The surface that the nanobody covered on its target, a type II toxin-antitoxin system RelE/ParE family toxin from Brevundimonas, was largely helical, with aromatic and small hydrophobic side chains lying among polar and charged ones.

Target sequence: MNIVSIKNKAVQALFDGADPAKVKGLAPAVAKKIHQQMSFLEAADTIKKVADSFANWKVHELTPRYPGKWSLTVTGNWRLTFYLDKATGEITDMDYEDYH

Starting nanobody, numbered sequentially along the chain: QVQLVESGGGPVEAGGSLRLSCAASGRTSGIKIMAWFRQAPGKEREFLSVLFFLGDFTSIADSVKGRFTMSRDPAKITVYLQMNGLKPEDTAVYYCAAVERYPLGGKYGGDVYDDWGQGTQVTVSS

Predicted starting complex, target first:
Amino acid sequence: MNIVSIKNKAVQALFDGADPAKVKGLAPAVAKKIHQQMSFLEAADTIKKVADSFANWKVHELTPRYPGKWSLTVTGNWRLTFYLDKATGEITDMDYEDYH
Amino acid sequence: QVQLVESGGGPVEAGGSLRLSCAASGRTSGIKIMAWFRQAPGKEREFLSVLFFLGDFTSIADSVKGRFTMSRDPAKITVYLQMNGLKPEDTAVYYCAAVERYPLGGKYGGDVYDDWGQGTQVTVSS
Repeated sequence: MNIVSIKNKAVQALFDGADPAKVKGLAPAVAKKIHQQMSFLEAADTIKKVADSFANWKVHELTPRYPGKWSLTVTGNWRLTFYLDKATGEITDMDYEDYH
Repeated sequence: QVQLVESGGGPVEAGGSLRLSCAASGRTSGIKIMAWFRQAPGKEREFLSVLFFLGDFTSIADSVKGRFTMSRDPAKITVYLQMNGLKPEDTAVYYCAAVERYPLGGKYGGDVYDDWGQGTQVTVSS
């Protein structure tokens, strides 16, 4: 799948090649996890393949409130979220959100 | 240092099968992904497949999907490329590559790999 746009500045810095240990606003372990999750999302041709490979990431669509928006567990209540166009494989508005 | 050694290449008749192996040795504990590439004479190097050791996740290039599969040894840092239904156009030197990081920006099919094998020749006769 193709990551087209990122809302979160720290996640954008990781995507642009920032050292996970040095990203402002993210603990190093969190930054490494997000970096890893982004790499798998790019390598996978479908979101189902990511979900099937990583049951503990709890990959799911945020329906009915946010159709087309998906969530991966990063740590605790924190999620990597994004919109996915299943026809194109395009990922947009990637964000790092606290779901208390 | 990581050393990669490919094996299992050779001559094969069209429609035949081969299984390539790539054994990693040295400081292998940091390897995150391994990949297969090939290069035919006069052509650019072509990405074939990638394996992520975390989750045993594989991705296969569309040009060889359905014919080639990538797998790994559960006990050691060794990956395989099973090639079925071989055609003369599959004739190439096949390379194994490895890197100790997760690439971003689609670079898993490009120039992110730090370690490369010497290659193994596959020759498919008609």

The structures and binding effects described here were computed, and however plausible, none was measured.

At the start, Phe52, Leu54 and Phe57 of the nanobody's CDR2 gathered around the target's Phe40. In CDR3, Leu104 lay against the target's Phe15, His35, Met38 and Ser39, while neighbouring backbone groups hydrogen-bonded to the target's His35, Ser39 and Glu42. Each step changed the current lead, the best design up to that point.

In the first step, Gly106 to Ile in CDR3, predicted binding improved. The glycine's backbone hydrogen bond to the target's Glu42 gave way to a nonpolar contact with Ala43, and contacts with the target's Gln36 and His35 were lost elsewhere. Covering the alanine may have helped, though the contacts did not clearly explain the gain. This variant became the current lead.

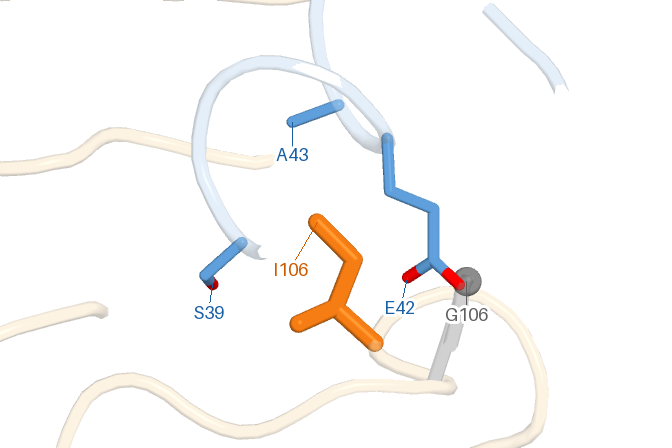
Gly106 to Ile near target Ser39, Glu42 and Ala43, with the old binder laid onto the new pose, the old residue gray, the new orange and the target blue. Throughout, dashed lines are the polar contacts of just the one model drawn; a bond that most other predictions lack is treated as absent in the text.

Carrying Leu104 to Ile, the nanobody was predicted to bind about as well as the current lead. Both isomers touched the target's Phe15 and Met38, and only leucine reached Glu42. A similar aliphatic volume apparently sufficed, but leucine stayed.

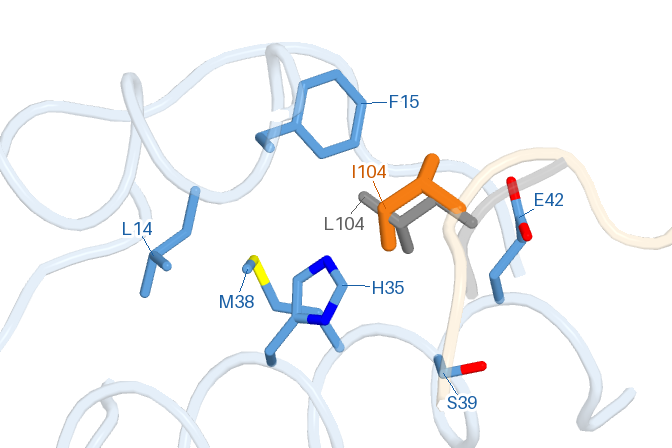
Leu104 to Ile beside target Phe15, Met38 and Glu42.

The computed outcome for Leu54 to Thr, Pro103 to Phe and Gly105 to Asp together was a large loss. Leu54 had covered the target's Phe40 and Phe54, while the backbones at 103 and 105 had bonded to its Ser39 and Glu42. The variant could not be placed reliably, so no individual cause emerged.

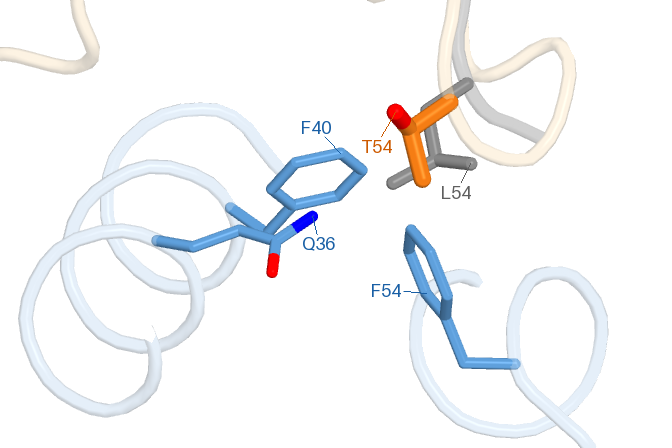
Leu54 to Thr with target Gln36, Phe40 and Phe54.

Ile33 to Asp in CDR1, paired with Leu54 to Ile, gave much weaker modelled binding. Ile33 had only grazed the target's Ser39, whereas Leu54 lay on its aromatic rings. A new charge or altered branching could have been responsible, but the binding geometry was too uncertain to tell.

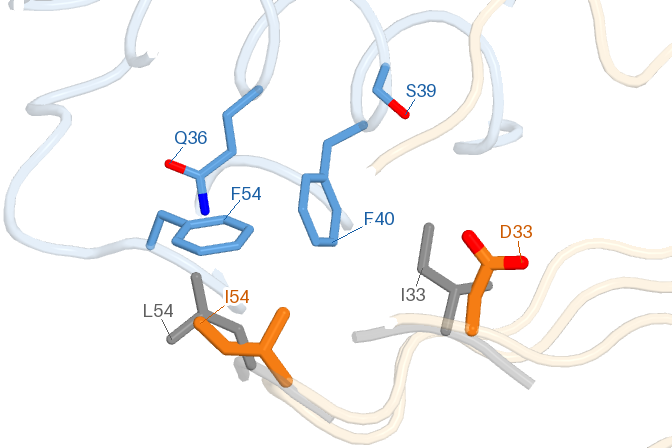
Leu54 to Ile and Ile33 to Asp with target Gln36, Ser39, Phe40 and Phe54.

For Ile33 to Thr with Gly105 to Lys, binding was expected to rise. Thr33 made no lasting contact. Lys105 kept the backbone bond to the target's Glu42, leaned on Phe15 and formed a salt bridge with Asp16, as suits a long chain with a charged tip. In CDR2, the backbone bond to the target's Lys49 passed from Thr58 to Gly55, and Phe57 extended to the target's Val50 and Ser53. Neither change was tested alone, and both entered the current lead.

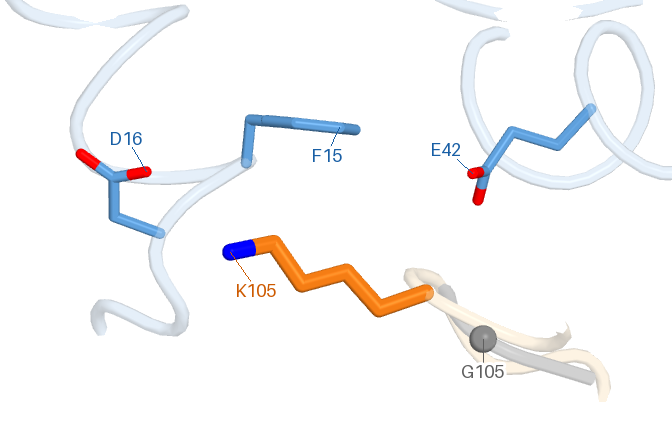
Gly105 to Lys with target Phe15, Asp16 and Glu42.

Pro103 to Val with Leu104 to Met was predicted to reduce affinity sharply. Valine gained a backbone bond to the target's Ser39, but methionine lacked leucine's contact with His35, and CDR2 slipped back to its earlier arrangement. Both changes may have left CDR3 more flexible.

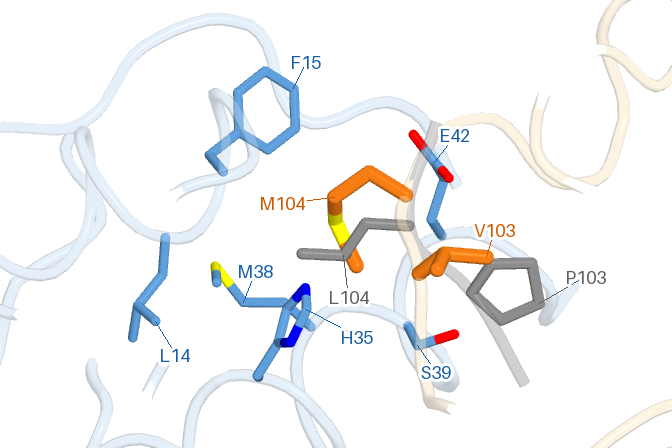
Leu104 to Met and Pro103 to Val near target Phe15, His35, Met38 and Ser39.

With Leu54 to Trp, Phe57 to Arg and Leu104 to Ile, predicted binding deteriorated badly. The nanobody sat differently: Trp54 left the target's Phe40 for Pro20, Lys32 and His35, and Arg57 touched only Gln36, abandoning phenylalanine's broad footprint. Since Ile104 held its site and had been tolerated earlier, the CDR2 changes were the likelier cause.

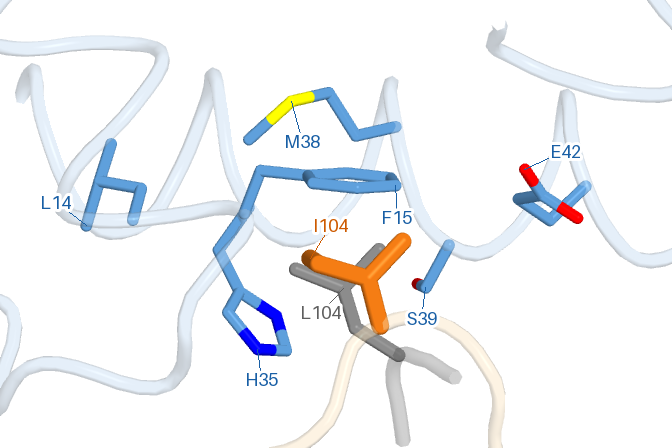
Leu104 to Ile among target Phe15, His35, Met38, Ser39 and Glu42.

Bearing Leu54 to Phe and Leu104 to Pro, the nanobody was a weaker binder in the model. The new ring at 54 met the target's Phe40 and Phe54, but proline, keeping Phe15 and His35, fell short of Met38 and Ser39. Underfilling that site plausibly outweighed the added aromatic contact.

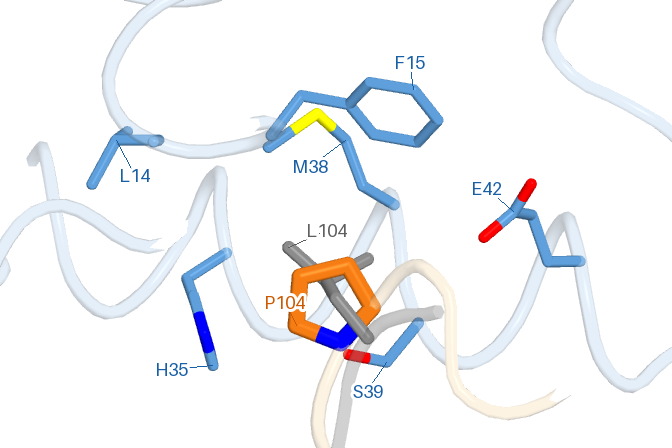
Leu104 to Pro near target Phe15, His35, Met38 and Ser39.

Phe57 to Leu with Tyr102 to Lys produced a heavy predicted loss, and no dependable placement. Phe57 had spanned the target from Phe40 and Ala43 to Val50 and Phe54; Tyr102 had touched Phe40 and bonded through its backbone to Ser39. Removing both rings probably stripped too much cover from this hydrophobic patch.

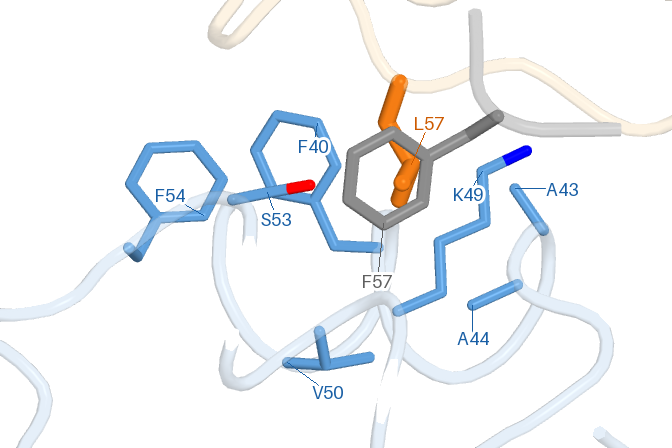
Phe57 to Leu with target Phe40, Ala43, Lys49, Val50 and Phe54.

The variant with Phe52 to Trp, Ser59 to Ala and Ile106 to Phe bound far more weakly by computation. In an altered pose, Trp52 met the target's His35 and Ser39, losing phenylalanine's hold on Phe40 and Ala43. Ala59 only brushed the surface, while Phe106 added the target's Ser39 to its contacts. The larger rings may not have fitted the original arrangement.

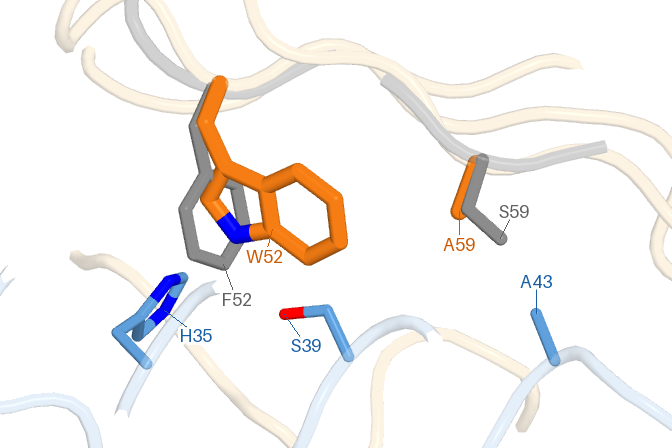
Phe52 to Trp and Ser59 to Ala near target His35, Ser39 and Ala43, with the old binder laid onto the new pose.

For Leu104 to Phe, binding was expected to fall steeply. The ring touched the same target residues as leucine, yet Phe52 lost the target's Ser39, Phe57 lost Val50, and the backbone bond to Lys49 returned to Thr58. Extra bulk in CDR3 seemed to disturb the seating of CDR2.

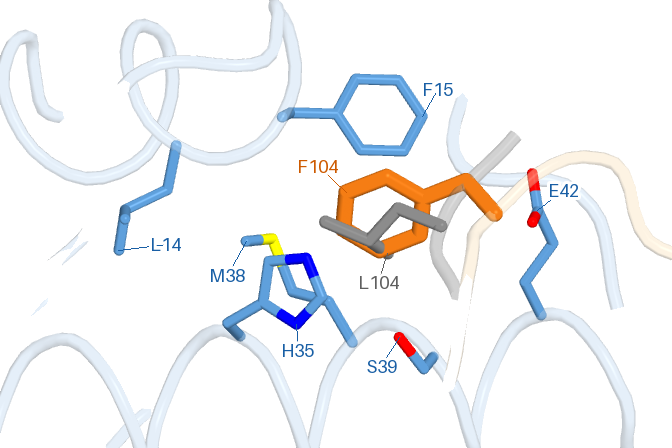
Leu104 to Phe near target Phe15, His35, Met38 and Ser39.

Ser59 to Arg, Ile106 to Gly and Tyr108 to Asp were together predicted to enhance affinity. Arg59 lay lightly against the target's Glu42 and Ala43, and neither Gly106 nor Asp108 held a steady contact. The nanobody's Leu54 regained the target's Phe54, while Lys105 exchanged Phe15 and Asp16 for hydrogen bonds to the target's Met1 backbone and Asn2. Positive charge near Glu42 or a freer CDR3 may have helped, but the effects could not be separated. All three changes entered the current lead.

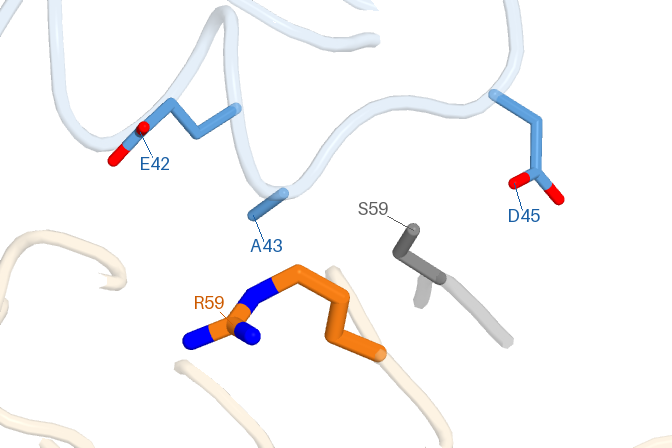
Ser59 to Arg with target Glu42, Ala43 and Asp45.

When Leu104 to Phe was tried on this lead, predicted binding again deteriorated severely. The ring kept all of leucine's partners and also reached the target's Leu14. The contacts did not explain the loss, although its recurrence suggested a site ill suited to an aromatic ring.

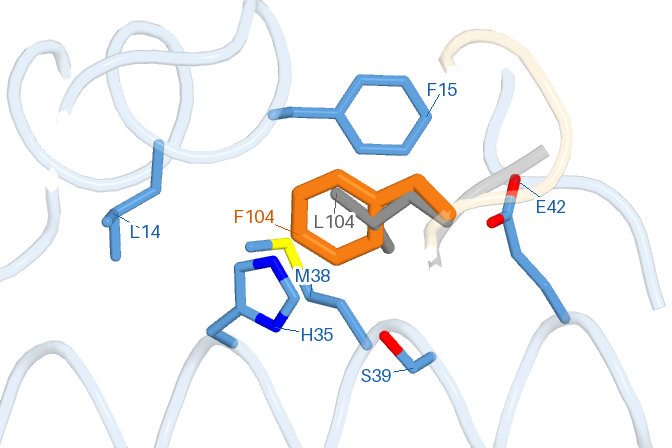
Leu104 to Phe with target Leu14, Phe15, His35, Met38 and Ser39.

Carrying Phe57 to Tyr and Tyr102 to Val, the nanobody was predicted to be a much weaker binder, and its position was uncertain. Both original rings had lain against the target's Phe40. Adding a hydroxyl in largely nonpolar surroundings could have been costly, as could shrinking residue 102.

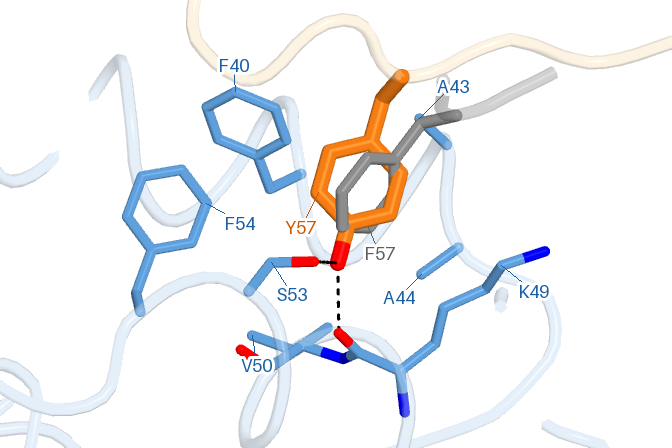
Phe57 to Tyr with target Phe40, Ala43, Val50, Ser53 and Phe54.

The computed outcome for Pro103 to Ala was a large loss. Proline had scarcely met the target's Ser39, and alanine merely skimmed Gly17. Although Arg59 gained a bond to the target's Glu42 backbone, the bonds from Gly55, Tyr102 and Lys105 to the target's Lys49, Ser39 and Met1, respectively, disappeared. Proline's ring probably served to hold the loop in shape.

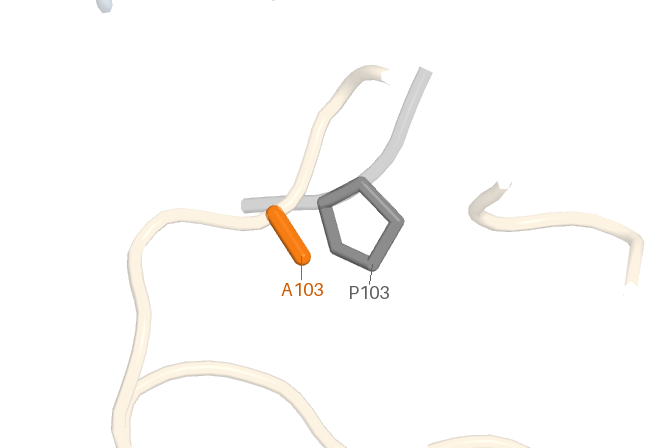
Pro103 to Ala, with no target residue close enough to be drawn.

Leu54 to Ala, Pro103 to Ser and Leu104 to Tyr gave far weaker modelled binding, with no trustworthy pose. The changes shortened a side chain covering the target's Phe40 and Phe54, removed the proline and put a ring where leucine had met the target's Phe15 and Met38. Any of these might have contributed.

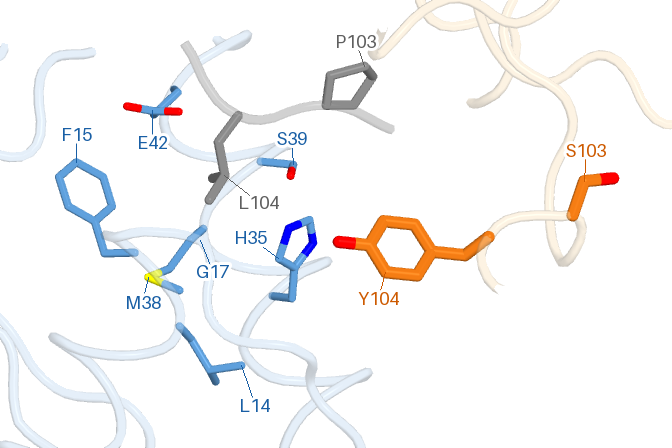
Leu104 to Tyr and Pro103 to Ser near target Phe15, Gly17, His35 and Met38, with the variant laid onto the earlier design's pose.

For Asp56 to Ser, Arg59 to Ser and Lys105 to Gly, binding was expected to drop markedly. Gly105 retained the backbone bond to the target's Glu42 but could not reach Met1 or Asn2. The light contacts of Asp56 with the target's Lys49 and of Arg59 with Glu42 vanished, as did Gly55's bond to Lys49. These peripheral charges seemed to matter, at least collectively.

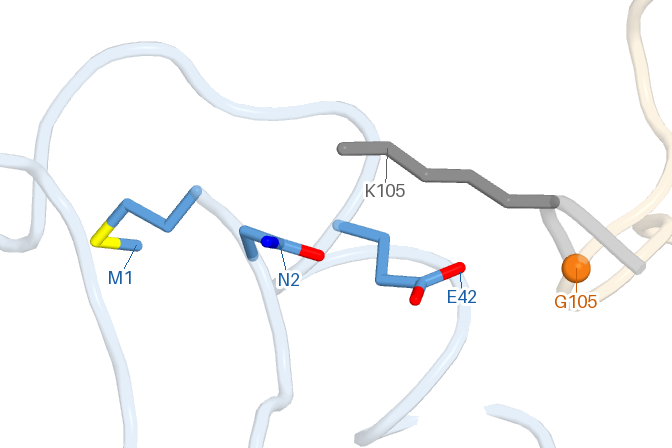
Lys105 to Gly with target Met1, Asn2 and Glu42.

The best design overall came from the twelfth step. It differed from the start by Thr33, Arg59, Lys105 and Asp108, and was predicted to bind far better, with a confidently modelled interface.

Final sequence: QVQLVESGGGPVEAGGSLRLSCAASGRTSGIKTMAWFRQAPGKEREFLSVLFFLGDFTRIADSVKGRFTMSRDPAKITVYLQMNGLKPEDTAVYYCAAVERYPLKGKDGGDVYDDWGQGTQVTVSS

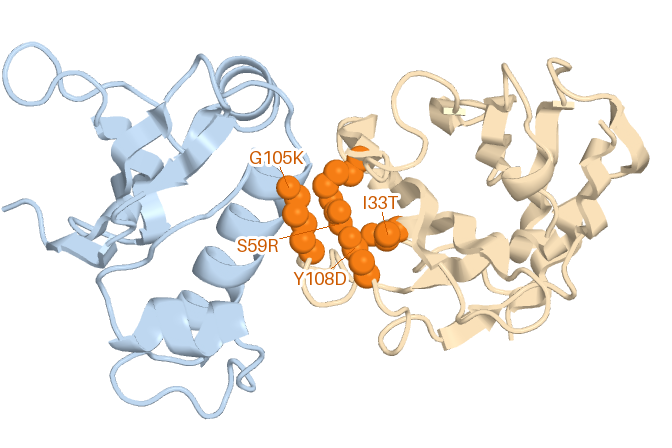
The whole final complex, with the target pale blue, the nanobody pale orange and side chains that differ from the start as orange spheres.

For this target, the predictions favored hydrophobic side chains of well-matched size. The nanobody's Phe52, Leu54, Phe57 and Tyr102 enclosed the target's Phe40, with Phe57 covering the most ground; every variant that altered them fared worse, though always with other changes present. The site between the target's Phe15 and Met38 preferred leucine at 104, tolerated isoleucine and disfavored aromatic rings. Proline was preferred at 103, apparently for loop shape. Around this core, the predictions favored backbone hydrogen bonds to the target's Ser39, Glu42 and Lys49, with lysine at 105 and, less certainly, arginine at 59. They argued against enlarging, shrinking or charging the core residues, even where doing so added a contact.